The target was RNA polymerase subunit sigma from Myxococcota: MGTDAARAADRSLARRCAAGDADAQRALFRAHRERVHVVLYRILGTNREMEDLAQEAFLEIFRSLPRFRGEAQLSTWVDRITTRVATRHLRRKKGTPARLEAVAELVDGDDPARTVELREVARRLYGVLDALSPEMRIAYALHVVDGRPLREVAKLTDATLVATKTRVWRARRAVEARAARDPVLAEWVG

The starting binder was a nanobody, numbered sequentially like the target: QVQLVETGGGLVQPGGSLRLSCTASGFTFRSYMMNWVRQAPGKGLEWLSGITFILGMTYYADSVKGRFTISRDNAKNTLYLQMNSLQPDDTAVYFCARTELRDLDDPDAYWGQGTQVTVSS

Co-folded model of the target and the binder:
Amino acid sequence: MGTDAARAADRSLARRCAAGDADAQRALFRAHRERVHVVLYRILGTNREMEDLAQEAFLEIFRSLPRFRGEAQLSTWVDRITTRVATRHLRRKKGTPARLEAVAELVDGDDPARTVELREVARRLYGVLDALSPEMRIAYALHVVDGRPLREVAKLTDATLVATKTRVWRARRAVEARAARDPVLAEWVG
Amino acid sequence: QVQLVETGGGLVQPGGSLRLSCTASGFTFRSYMMNWVRQAPGKGLEWLSGITFILGMTYYADSVKGRFTISRDNAKNTLYLQMNSLQPDDTAVYFCARTELRDLDDPDAYWGQGTQVTVSS
């Protein structure tokens, strides 16, 4: 399916949702529910308020659909709104610790000993990320943890590419500095 | 001097498999994201797959998902691409790249010289 066809389908779905079509609204929710949870987990790690944050993200997505023009994919627009919800949460709730369950979603579970090691690394990483500014944490999580291109991260965070590169660079330096004093993290972070 | 050297290319029949290796030197390999990219004759660069340095997250282009598997061995400073179910359209020069994931336009990227893969009867 080409990019033009995918954008046309996104526009059609968004218009039907804005018009109150309940089947379209359920389709949009089902198509993006996992995506919203994954984005939140990448940024926050385990979070007691995850279901509330996902609900907040969907409420904002549906409220904003009349403004969706189809210039980007609907999934990108969903990610921007979800990132905004996470940003607001971080600004209100500094220092929330990461939980092990979010780690399990990020790692391969084929090797039990490897899985236990990776869960410990992730727990420690998210603990370090709790000390970063929201902007640095989000840029690091989306780029380094979630693997998104820097140009996409800039778009998702409403920042310039230069600002995004700077945030990632500073976040990497901060993580490396803290990891140097942590024997578990030092093996995984340069 | 950052160096990346690809090996493992060659001629293979349709449906066959190859494993590419990229041996890295001159930098702390485990601390960098790595990518596989290919260039078919007369075509531009096509990003295929990437792997992060932390948590082992892997990513694939739709054209190779399910057929190709990226991996790394940090103890050997080596990046791998296992390619299965190869078809003539997979004929290309394959490069490993040290750059941010999917960022083919990064002027600070380091590239290997590439290894030729030819899928032909």

All structures and binding effects described here were computed, and none was measured.

Mutation of the binder's serine 31 to tyrosine was predicted to compromise binding relative to the starting design. Ser31, in CDR1, had only grazed the target's Arg172, Val189 and Gly190. The variant could not be placed reliably on the target, so crowding by the large ring remained a conjecture.

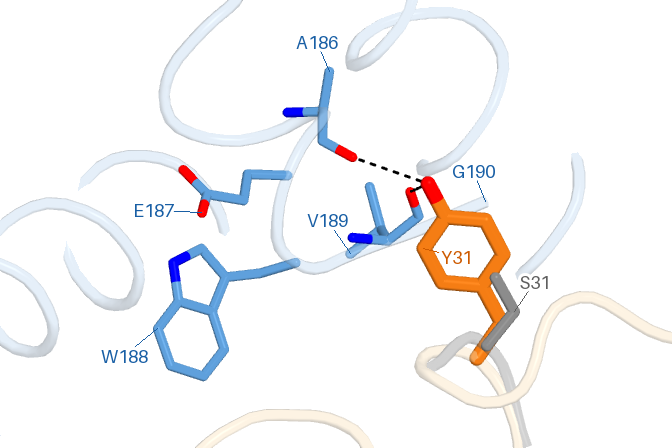
Serine 31 to tyrosine, with the old side chain in gray, the new one in orange and target residues Ala186 to Gly190 in blue. These views use one predicted model apiece and draw its polar contacts as dashes; the text goes by what most predictions agree on, which may be fewer bonds.

With aspartate 103 changed to methionine in CDR3, the binder was expected to underperform the starting design. Aspartate had made only marginal contact with the target's Leu150, and the variant gave no dependable structure, so the contacts did not explain the loss.

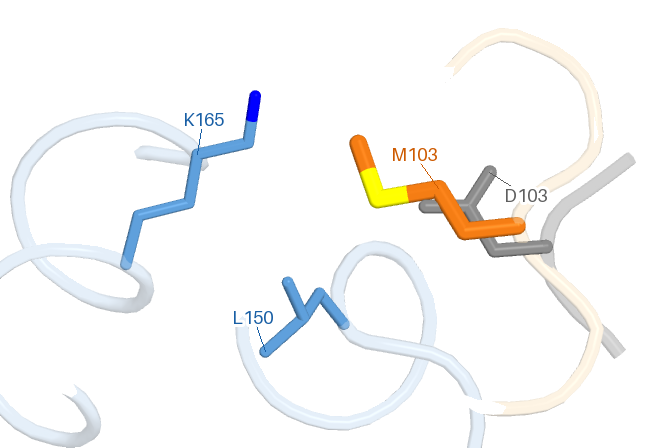
Aspartate 103 to methionine, with target Leu150 and Lys165.

Predicted affinity increased over the start following mutation of methionine 57 to tyrosine in CDR2. Methionine had rested against the target's Leu106, whereas tyrosine lay against its Arg42 and Val145. An aromatic face can pair with both an arginine and an aliphatic side chain, which probably suited this mixed surface. Tyr57 was carried forward.

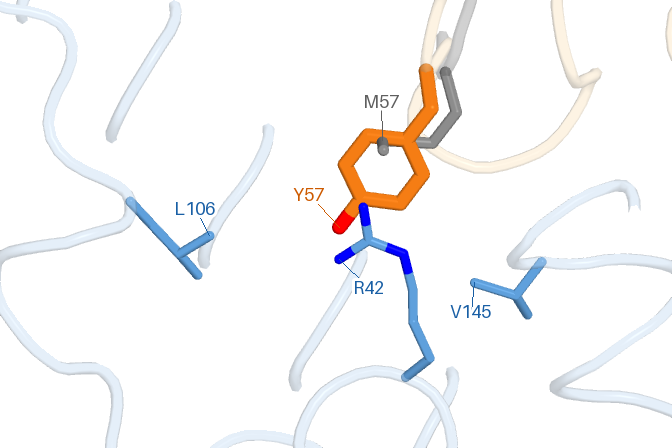
Methionine 57 to tyrosine, with target Arg42, Leu106 and Val145.

After mutation of tyrosine 57 to glycine, modelled binding moved sharply downward from the best design so far. No reliable complex emerged. Glycine offered no side chain to cover the target's Arg42 and Val145, and may also have made CDR2 more flexible.

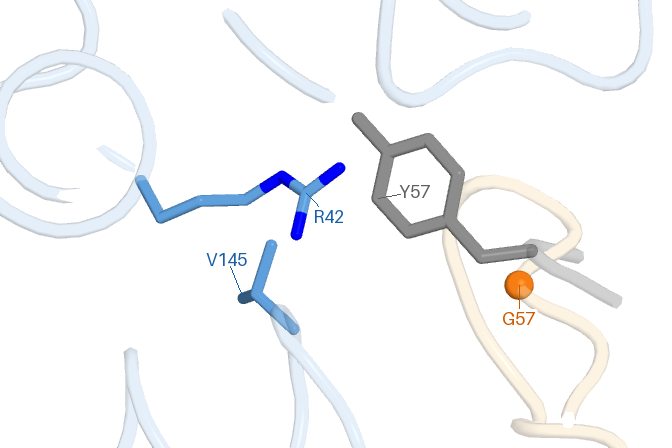
Tyrosine 57 to glycine, with target Arg42 and Val145.

Changing isoleucine 54 to tyrosine, also in CDR2, was predicted to compromise binding severely. Isoleucine had nestled against the target's Leu125 and Val189. The variant's placement was uncertain, but a longer, rigid side chain with a polar tip plausibly fitted this nonpolar site poorly.

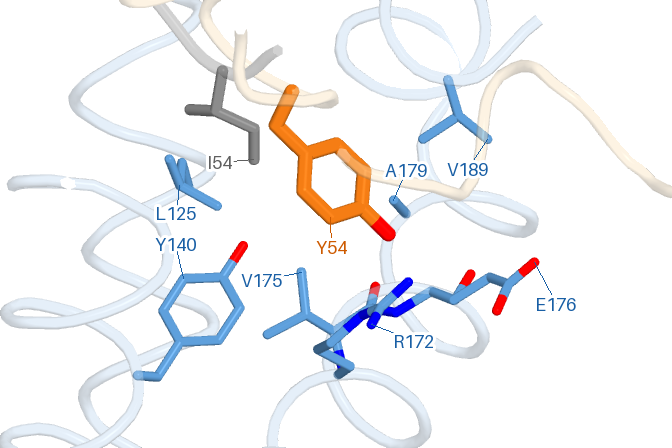
Isoleucine 54 to tyrosine, with target residues including Leu125, Tyr140 and Val189.

With arginine 30 mutated to histidine in CDR1, the binder fell short of the best design so far in the predictions. Arginine had brushed the target's Glu187 and Trp188, while the variant had no well-defined binding mode. Histidine, shorter and mostly neutral, may have lacked the reach or charge useful near that glutamate.

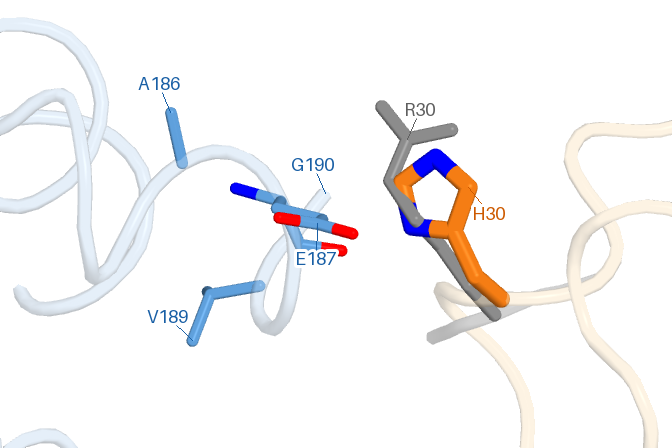
Arginine 30 to histidine, with target Ala186, Glu187, Val189 and Gly190.

Computed affinity was roughly maintained following mutation of arginine 30 to lysine. In place of arginine's light contacts, lysine formed a hydrogen bond to the backbone of the target's Ala186. Together with the histidine result, this suggested that either long, positive side chain would serve. Arg30 was retained.

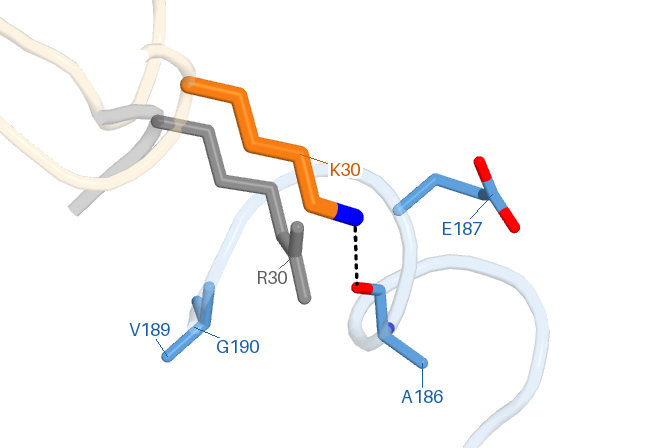
Arginine 30 to lysine, with target Ala186, Glu187, Val189 and Gly190.

In the model, mutation of phenylalanine 53 to isoleucine in CDR2 moved binding strongly upward from the best design so far. Both residues lay against the target's Val144, but hydrogen bonds appeared elsewhere, from binder Arg30 to the backbone of target Ala186 and from binder Thr52 to that of target Val145. The smaller side chain may have let the loops settle more closely while preserving the hydrophobic contact. Ile53 was carried forward alongside Tyr57.

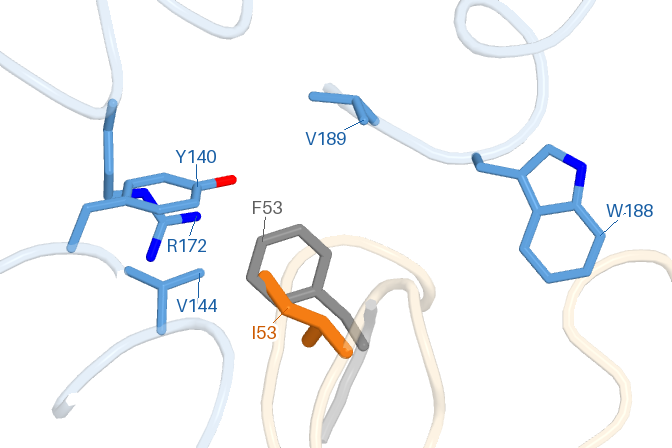
Phenylalanine 53 to isoleucine, with target residues including Tyr140, Val144 and Trp188.

Mutation of glutamate 100 to arginine in CDR3 was expected to impair binding greatly. Glutamate had leaned on the target's His143, whereas arginine found no lasting partner. Binder Tyr59 gained a hydrogen bond to target Arg42, but binder Arg30 and Ile54 lost their respective contacts with target Ala186 and Val189. Charge repulsion may have contributed, since the glutamate had formed a salt bridge with target Arg172 in the starting design.

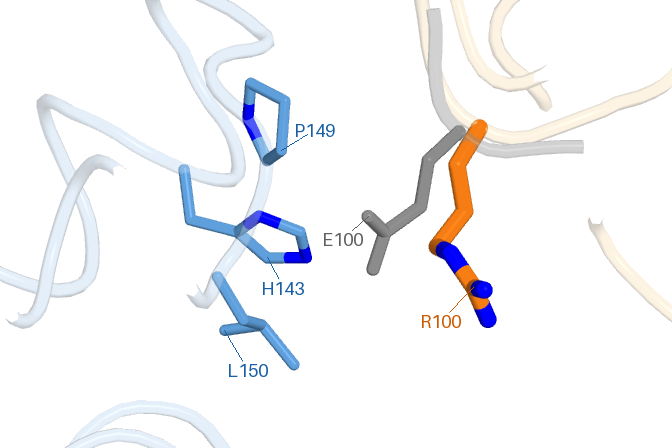
Glutamate 100 to arginine, with target His143, Pro149 and Leu150.

With threonine 52 changed to isoleucine in CDR2, the binder was predicted to perform far below the best design so far. Threonine had hydrogen-bonded to the backbone of the target's Val145, and the variant yielded no trustworthy complex. Isoleucine is similarly branched but larger and lacks the hydroxyl, so loss of that bond was a likely cause.

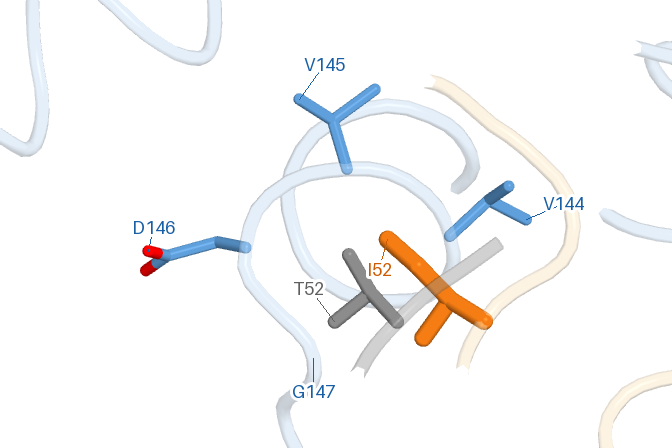
Threonine 52 to isoleucine, with target Val144 to Gly147.

Predicted affinity decreased steeply following mutation of serine 31 to leucine. In the best design so far, this serine donated or accepted a hydrogen bond at the backbone of the target's Gly190. The variant's position remained unresolved, but a leucine side chain could not make that bond and may have been too bulky.

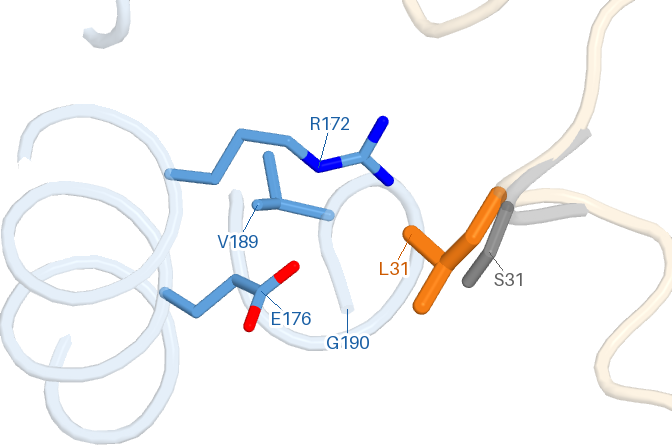
Serine 31 to leucine, laid onto the earlier design's pose, with target Arg172, Glu176, Val189 and Gly190.

Modelled binding moved downward after mutation of glutamate 100 to isoleucine. The residue's contact shifted from target His143 to Pro149. Binder Tyr57 gained contact with target Leu106 and binder Tyr59 bonded to target Arg42, while the bond from binder Arg30 to target Ala186 disappeared. The penalty was milder than with arginine, consistent with removal of the negative charge costing less than its reversal.

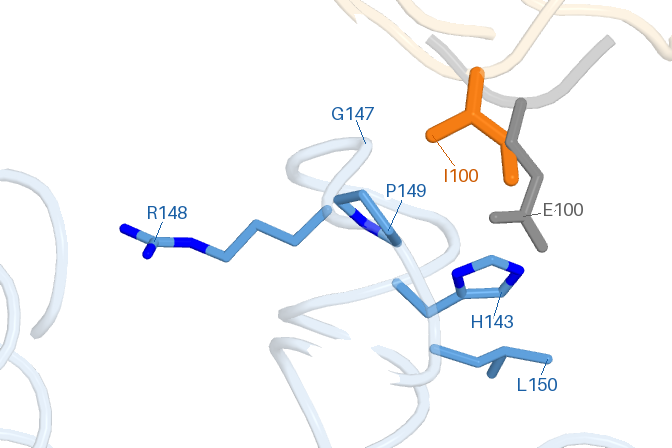
Glutamate 100 to isoleucine, with target His143 and Gly147 to Leu150.

Changing leucine 55 to aspartate in CDR2 was predicted to weaken binding greatly. Leucine had covered Val121, Ala122 and Leu125, a hydrophobic patch on a target helix. No credible arrangement was found for the variant, probably because burying a carboxylate there would strip away its water without supplying a polar partner.

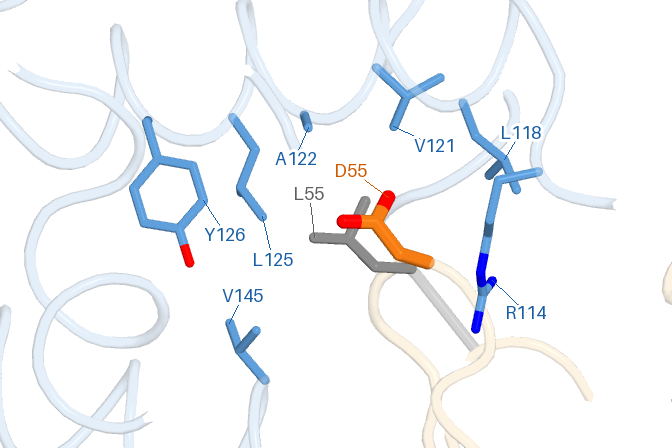
Leucine 55 to aspartate, laid onto the earlier design's pose, with target residues including Val121, Ala122 and Leu125.

With isoleucine 54 mutated to tyrosine, this time beside Ile53, the binder was computed to trail the best design so far by a wide margin. The ring exchanged contact with target Val189 for Leu125 and Trp188. Binder Arg30 traded its bond to target Ala186 for a salt bridge with Glu187, binder Ser31 bonded to the backbone of target Trp188, and binder Met33 left target Gly147. Tyrosine thus fared badly in both backgrounds, suggesting that new contacts could not offset a poorer fit.

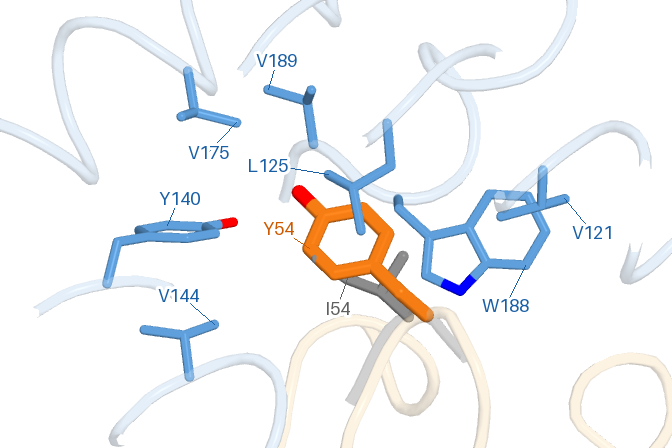
Isoleucine 54 to tyrosine, with target residues including Leu125, Trp188 and Val189.

Expected affinity decreased greatly following mutation of serine 31 to tyrosine, now in the presence of Ile53 and Tyr57. The ring rested on the target's Gly190 in place of serine's hydrogen bond. The binder's Arg30, Ile54 and Glu100 also lost their respective contacts with the target's Ala186, Val189 and His143, suggesting that bulk here disturbed all three binding loops.

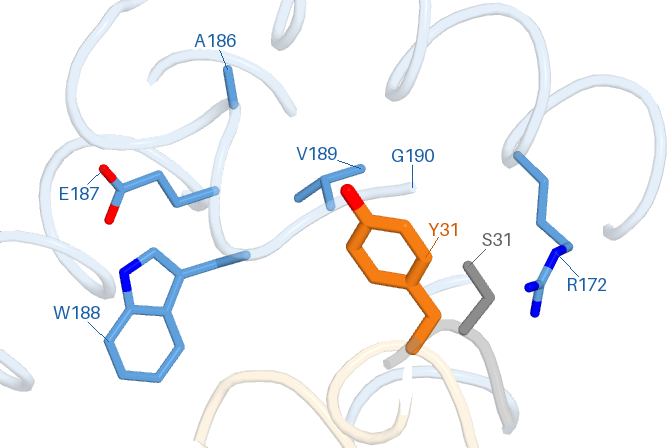
Serine 31 to tyrosine, with target Arg172 and Ala186 to Gly190.

According to the model, mutation of methionine 33 to threonine in CDR1 moved binding below that of the best design so far. Methionine had spanned the target's Val144 and Gly147, whereas threonine held no persistent contact, presumably because it was too short.

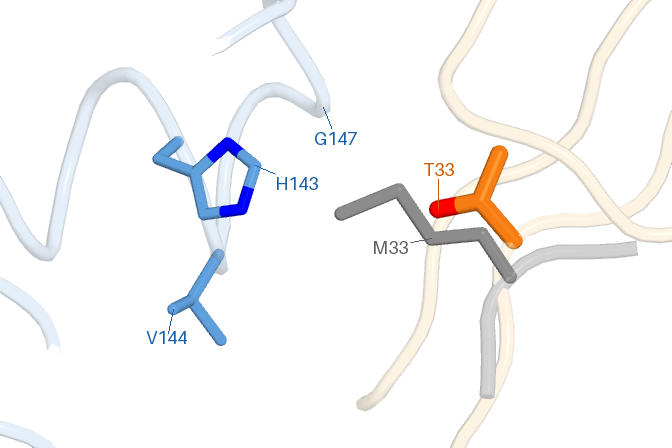
Methionine 33 to threonine, with target His143, Val144 and Gly147.

Mutation of leucine 101 to serine in CDR3 was predicted to improve binding. Leucine had pressed against the target's Gly147, while serine only skimmed that residue, His143, Arg148 and Pro149. However, binder Arg102 gained a salt bridge with target Asp146 and a hydrogen bond to its backbone, and binder Tyr59 bonded to target Arg42. Binder Arg30 lost its bond to target Ala186, and binder Met33 withdrew from target Val144 and Gly147. The small serine may have given its arginine neighbour room to engage, outweighing these losses. Ser101 was kept.

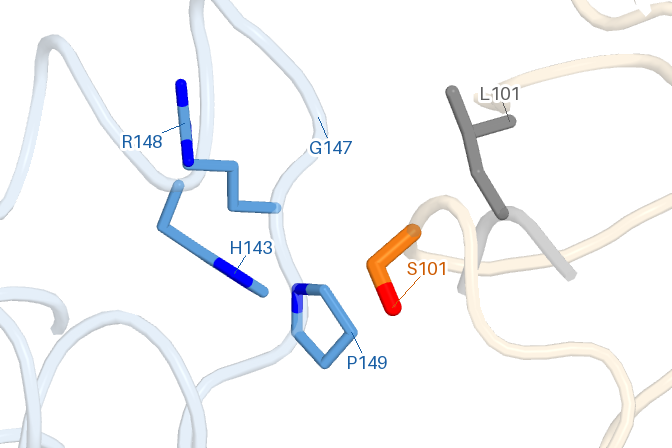
Leucine 101 to serine, with target His143, Gly147, Arg148 and Pro149.

The best design overall combined Ile53, Tyr57 and Ser101, had a confidently modelled interface and was predicted to bind far better than the start. Its sequence was: QVQLVETGGGLVQPGGSLRLSCTASGFTFRSYMMNWVRQAPGKGLEWLSGITIILGYTYYADSVKGRFTISRDNAKNTLYLQMNSLQPDDTAVYFCARTESRDLDDPDAYWGQGTQVTVSS

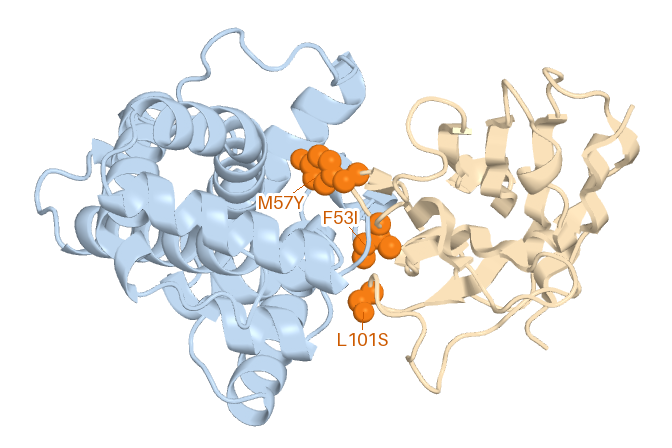
The final complex, with the target in pale blue, the binder in pale orange and side chains differing from the start as orange spheres.

The predictions favored a binder that met the target's hydrophobic surface with aliphatic CDR2 residues: Ile53 on target Val144, Ile54 on target Val189, and Leu55 on target Val121, Ala122 and Leu125. Beside them, they favored an aromatic Tyr57 against target Arg42 and Val145. Small hydroxyl residues at binder positions 31 and 52 bonded to the target backbone at Gly190 and Val145. Around this core, binder Tyr59 and Arg102 engaged target Asp146, apparently helped by a small residue at 101, and binder Asp103 formed a salt bridge with target Arg151.

The predictions also preferred a long, positive side chain at binder position 30, methionine at 33 and glutamate at 100, although the last two had no prominent contacts in the final complex. They disfavored bulk at 31, aromatic rings at 53 and 54, a negative charge at 55, glycine at 57, and loss of the hydroxyl at 52 or the acids at 100 and 103.